The target is a Sel1 repeat family protein from Alphaproteobacteria.

Target sequence: MGLNNPPRPSEASIWYGKAAEAGLPQAQHNLGLLRAEGRGVRKDIILAYFWLKVSSQKLISSRKALNNLHKSQKFSKDQIRKINQLLRAYYYKN

Starting nanobody, numbered sequentially along the chain: DVQLQASGGGSVQAGGSLRLSCVASQNTFIFAQLGWYRQVPGSQRERVALIFAGLGAYAGSVEGRFTISRDNAKNSIYLQMNNLKPEDSAVYYCRAVSDKQYWGQGTQVTVSS

This is the structural model for those sequences.
Amino acid sequence: MGLNNPPRPSEASIWYGKAAEAGLPQAQHNLGLLRAEGRGVRKDIILAYFWLKVSSQKLISSRKALNNLHKSQKFSKDQIRKINQLLRAYYYKN
Amino acid sequence: DVQLQASGGGSVQAGGSLRLSCVASQNTFIFAQLGWYRQVPGSQRERVALIFAGLGAYAGSVEGRFTISRDNAKNSIYLQMNNLKPEDSAVYYCRAVSDKQYWGQGTQVTVSS
Repeated sequence: MGLNNPPRPSEASIWYGKAAEAGLPQAQHNLGLLRAEGRGVRKDIILAYFWLKVSSQKLISSRKALNNLHKSQKFSKDQIRKINQLLRAYYYKN
Repeated sequence: DVQLQASGGGSVQAGGSLRLSCVASQNTFIFAQLGWYRQVPGSQRERVALIFAGLGAYAGSVEGRFTISRDNAKNSIYLQMNNLKPEDSAVYYCRAVSDKQYWGQGTQVTVSS
């Protein structure tokens, strides 16, 4: 049985995923935070940065969260390359 | 360079199923985005399904009926199409994105009522 004792962040991450793909900035922001902390989804700092970078084009809160991530996290060349690959692919999705 | 080969199209009656395959000439894990698109004559190509950034996304008209998947061991992407409708008739194209975007040749799907 896959019972989760904390609140159901996995259901929240599914709804945020749909809204984030559709371009809703607050959903992109929230998904970025979930990925940074590993709440309801596997922790993934690359995906956290990616979603926060995308939402930062519209949201001051995302820009602040991104700056904090930069200060607390050193990204390797490979991680930066992957982030840039994701950003490029995001603009190709349409 | 990368080549994509799409296959699996054909004719089927409404309510039927088809599975499209797309084989890449490189390991599919190098792609940040994988997708299926379709086009009817006289219309623009539309996105049907997408794998991107840990998410799967579908056009509203196919949600619940179509499933995109990947098999990295076979360098392949699939589109499982269930409960097909005549409006699903189109040429289907696979697409992969890394540093550039790559498109497969189309495969025709024809659904008769």

Every structure here is computed, and every shift in binding is predicted rather than measured.

## L55M and V97I

Suppose we are considering a mutant with L55M in CDR2 and V97I in CDR3. Is it predicted to bind better or worse than the starting design, our baseline? Neither; it is about the same, so the baseline stays. Methionine keeps leucine's contact with the target's G17 but loses L31 and W51, while isoleucine, like valine, rests on A89 and Y92. New hydrogen bonds to the target's N94 may offset a lost one to A89.

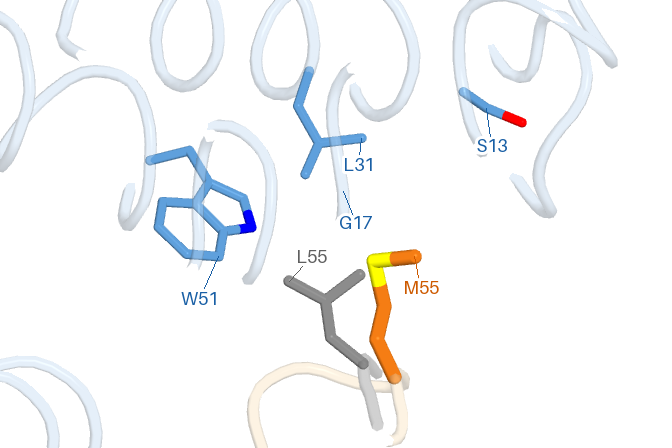
L55M beside target S13, G17, L31 and W51, with the old side chain gray, the new one orange and the target blue. The close-ups each come from a single predicted structure, whose polar contacts are dashed; the text counts only contacts that most of the models share.

## A53G, V97I and S98G

Do A53G, V97I and S98G push predicted affinity up or down? Down, and we keep the baseline. The mutant has no reliable pose to inspect. In the baseline, the binder's A53 sits against target F50 and W51. Glycine removes that methyl group and loosens the backbone, a plausible cost, though either CDR3 change could also be responsible.

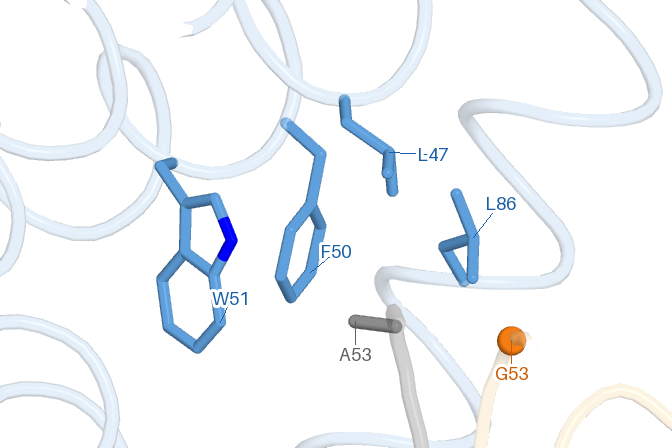
A53G laid onto the baseline pose, near target L47, F50, W51 and L86.

## Q33L and K100Y

Would Q33L in CDR1 with K100Y in CDR3 be a gain or a loss? A large predicted gain, and this becomes the baseline. Glutamine hydrogen-bonds to the backbone of target A89; leucine instead packs against A89 and K93, whose long hydrocarbon stem can suit a nonpolar neighbor. The binder's F52 also reaches target W51 and K93, and its D99 adds a salt bridge to R81. Position 100 makes no lasting contact before or after, so leucine is the easier explanation, but neither change is tested alone.

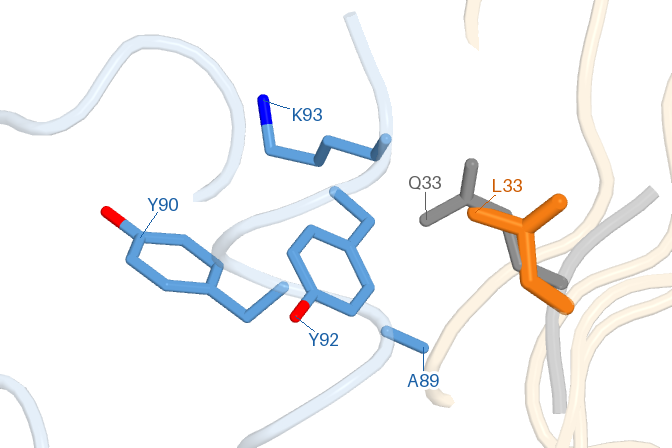
Q33L among target A89, Y90, Y92 and K93.

## G54E and D99V

Should we expect better or worse binding from G54E with D99V? Much worse, with no dependable pose, so both are dropped. The binder's D99 pairs with target R81 and R88 and hydrogen-bonds to Q85, which a valine side chain cannot do. Glutamate also adds bulk where the binder's G54 grazes target R35 and L47. Either could hurt.

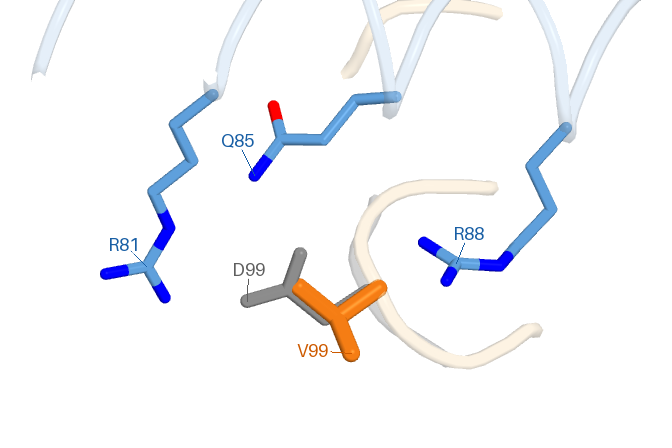
D99V overlaid on the baseline pose, facing target R81, Q85 and R88.

## L55M

Which way does L55M alone move predicted affinity? Sharply down, and the baseline stands. The binder's L55 lies against target G17 and W51, and with methionine the complex cannot be placed with confidence. The contacts do not explain why a swap tolerated alongside V97I in the starting design costs so much here.

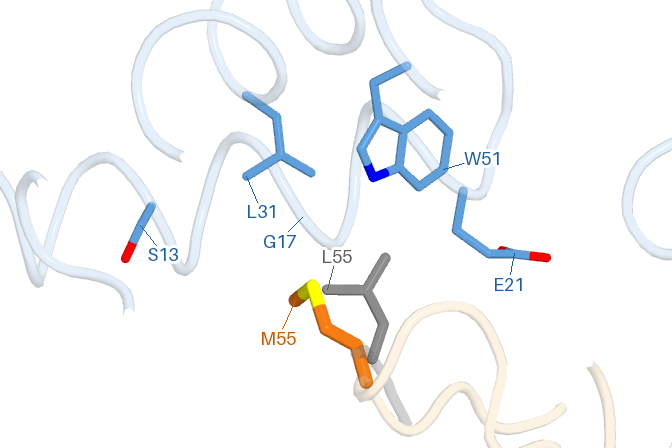
L55M placed on the baseline pose, near target S13, G17, E21, L31 and W51.

## A57F

Is A57F in CDR2 a gain or a loss? A predicted gain, and we carry it forward. Alanine reaches only the target's E21, whereas phenylalanine also covers G17. A glycine in a helix leaves an exposed patch where a flat ring can lie, which probably explains the benefit. It comes even though the binder's A53 slips off target F50, and its L55 off W51.

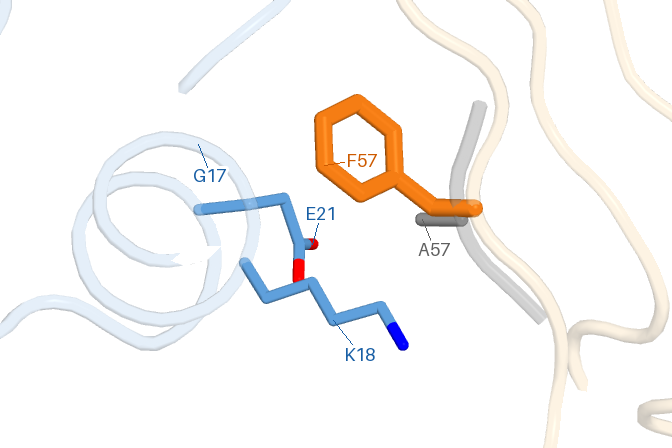
A57F against target G17, K18 and E21.

## G54F

Would a G54F mutant be expected to bind better or worse? Far worse, so we keep glycine. The binder's G54 only brushes target R35, and the phenylalanine version yields no trustworthy pose. There may be no room for a side chain, or CDR2 may need a backbone bend that glycine adopts most easily.

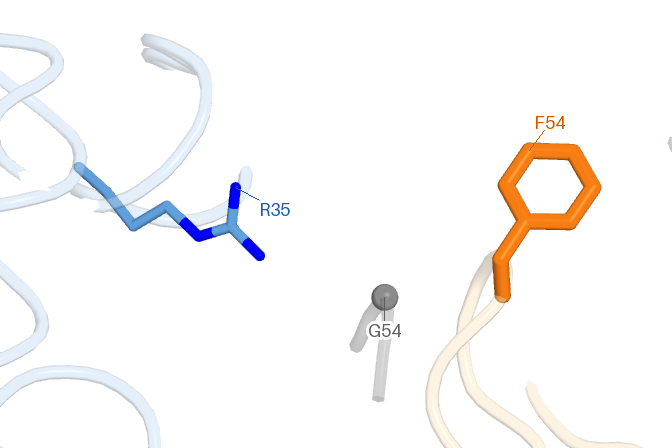
G54F superimposed on the baseline pose, next to target R35.

## A53S, R95E and D99E

Do A53S, R95E and D99E raise or lower predicted affinity? They lower it greatly, leaving the pose uncertain and the baseline in place. Serine puts a hydroxyl where alanine meets target W51. R95E reverses the charge of a residue that packs on target Y92 and hydrogen-bonds to its backbone. D99E keeps its charge but lengthens the side chain that pairs with target R81 and R88. We cannot divide the blame.

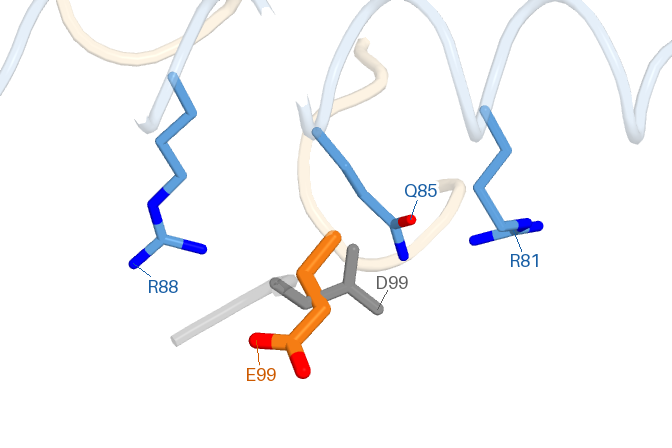
D99E with target R81, Q85 and R88.

## L33I and G54L

Gain or loss for L33I with G54L? A heavy predicted loss, without a credible pose, and neither is kept. Isoleucine branches closer to the backbone than leucine and might fit target A89 and K93 less well. But replacing the binder's G54 has already proved costly on its own in the predictions, so we learn little about isoleucine.

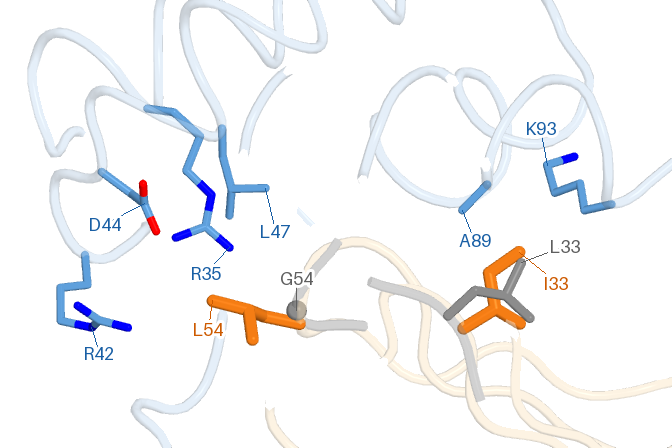
L33I and G54L with target R35, R42, D44, L47, A89 and K93.

## A32M and F52Y

If we choose A32M with F52Y, is modelled binding better or worse? Much worse; the pose becomes unreliable and we discard both. The binder's F52 nestles among target F50, W51, L86, A89 and Y90, a largely nonpolar patch where tyrosine's hydroxyl might lack a partner. Methionine may also crowd the place where the binder's A32 meets target Q85 and L86.

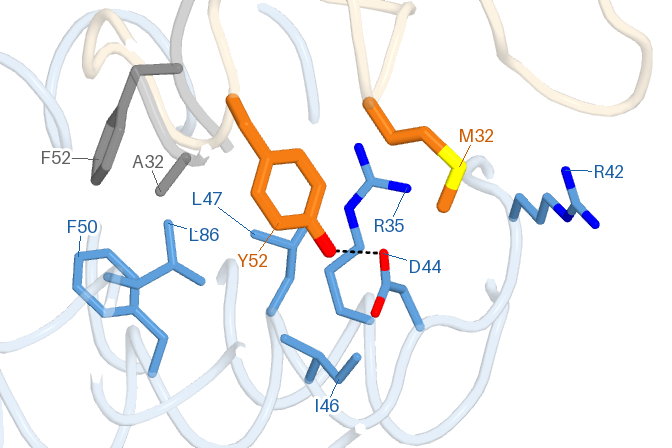
F52Y and A32M with target R35, R42, D44, I46, L47, F50 and L86.

## A32Y

Does A32Y by itself send predicted affinity up or down? Far down, with no convincing pose, so alanine stays. This time a single change is responsible. The binder's A32 lies directly against the target helix at Q85 and L86, and the results with tyrosine and methionine both suggest little spare room.

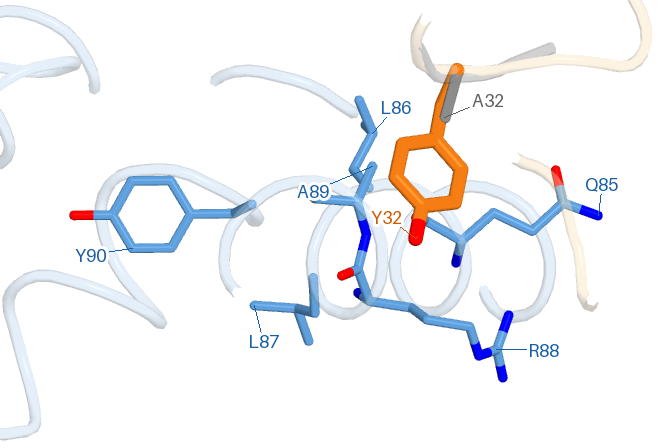
A32Y set on the baseline pose, along the target stretch from Q85 to Y90.

## L50F, G54N and Q101L

Would L50F, G54N and Q101L amount to a gain or a loss? A large predicted loss, and the baseline holds. With no settled pose, we have only the old contacts: the binder's L50 leans on target K93, and its Q101 just reaches Y92. A ring at position 50 may be too bulky, but losing the binder's glycine at 54 could be enough.

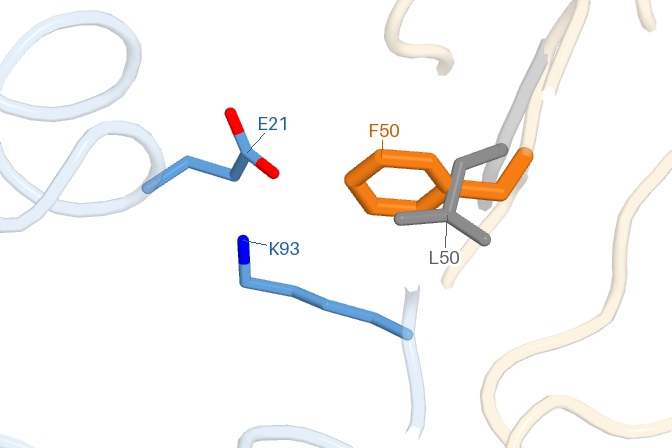
L50F mapped onto the baseline pose, near target E21 and K93.

## V97I and S98G

Are we predicted to do better or worse with just V97I and S98G? Far worse, so neither is adopted here. The binder's V97 touches target A89, and its S98 hydrogen-bonds to R88 through the backbone, which glycine could also do. Yet no reliable pose emerges, and these contacts do not tell us why.

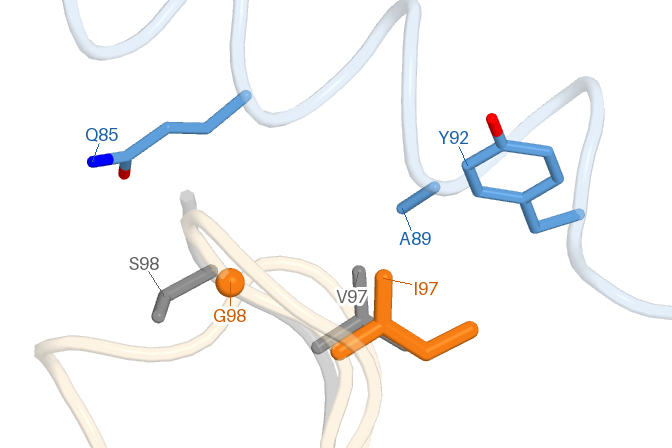
V97I and S98G laid over the baseline pose, beside target Q85, A89 and Y92.

## L50F, L55Q and S98N

Where do L50F, L55Q and S98N take predicted affinity, up or down? Steeply down, with the pose unresolved, and we set them aside. Glutamine brings a polar group to leucine's contact with target G17, phenylalanine adds bulk by K93, and asparagine enlarges the residue whose backbone bonds to R88. Any of these could contribute.

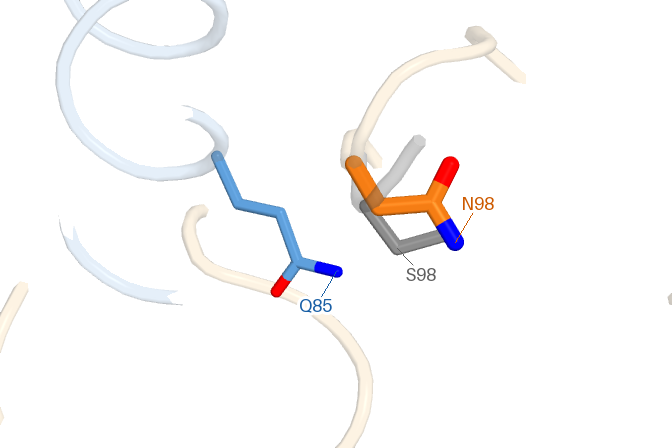
S98N overlaid on the baseline pose, near target Q85.

## L55M and S98G

Is L55M paired with S98G a gain or a loss? A predicted gain, giving us a new baseline. Methionine still rests on target G17, and glycine preserves the backbone hydrogen bond to R88, while the binder's D99 loses its packing against Q85. Nothing here explains the improvement. Both changes appear in earlier mutants that fare badly, so their effects seem to depend on the surrounding sequence.

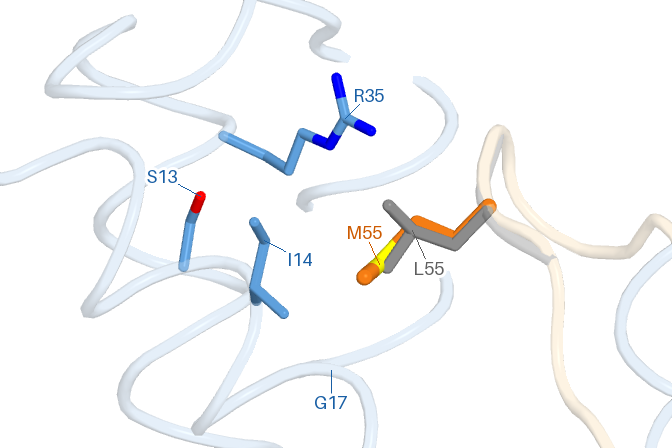
L55M near target S13, I14, G17 and R35.

## T28V, F29E and V97I

Do we expect better or worse binding with T28V and F29E in CDR1, plus V97I? Better, and all three join the baseline. Isoleucine packs on target R88 and A89 just as valine does, perhaps a little more fully. Binder positions 28 and 29 make no stable contact either way. The contacts leave the gain unexplained, and no single change can claim it.

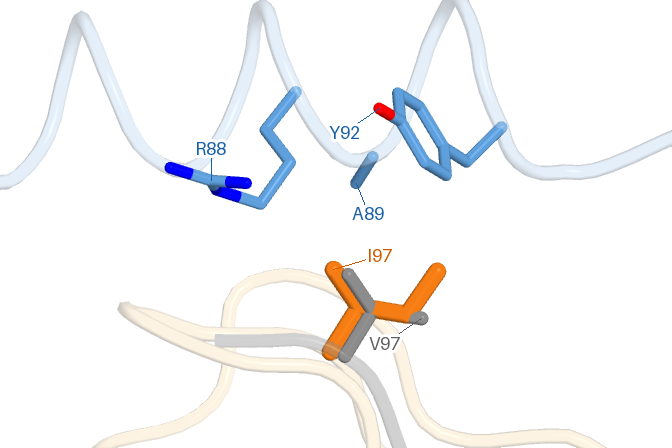
V97I beside target R88, A89 and Y92.

## L33F and F52L

Do L33F and F52L shift predicted affinity up or down? Down by a wide margin, so both are rejected. Phenylalanine at binder position 33 retains the contacts with target A89 and K93. Leucine at 52, however, loses target F50, W51, L86 and A89, touching only Y90 and K93. The binder's D99 also loses its backbone bond to R88. The vacated nonpolar patch is the likeliest cause, though the changes are not separated.

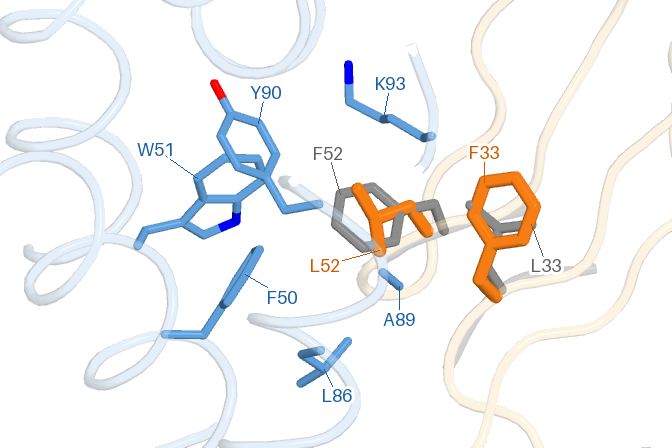
F52L and L33F among target F50, W51, L86, A89, Y90 and K93.

## What the target asks of a binder

The best design carries T28V, F29E, Q33L, L55M, A57F, V97I, S98G and K100Y. It has a confidently modelled interface and is predicted to bind far better than the start.

Its sequence: DVQLQASGGGSVQAGGSLRLSCVASQNVEIFALLGWYRQVPGSQRERVALIFAGMGFYAGSVEGRFTISRDNAKNSIYLQMNNLKPEDSAVYYCRAIGDYQYWGQGTQVTVSS

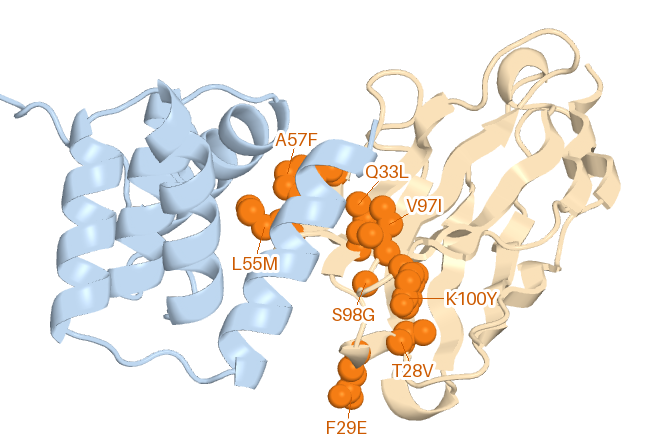
The final complex, with the target pale blue, the binder pale orange and the changed side chains as orange spheres.

The predictions favor a nonpolar center: phenylalanine at binder position 52 on target F50, W51, L86, A89 and Y90, with leucine at 33 against A89 and K93. A ring at binder position 57, covering target G17 and E21, is the one improvement traced to a single change. The neighboring binder residues seem to need small side chains, with alanine at 32 and 53 and glycine at 54.

Polar contacts surround this center. The favored design keeps binder R95 bonded to the backbone of target Y92, and D99 bonded to Q85 and R88. Its framework residues R47 and E63 form salt bridges with target E21 and K18, though no mutant tests them.

Above all, the predictions argue against adding bulk at binder positions 32 and 54. Replacing the binder's L50, F52, R95 or D99 also looks risky, although those changes always come with others. L55M, V97I and S98G are favored only in certain combinations and need judging afresh in each new sequence.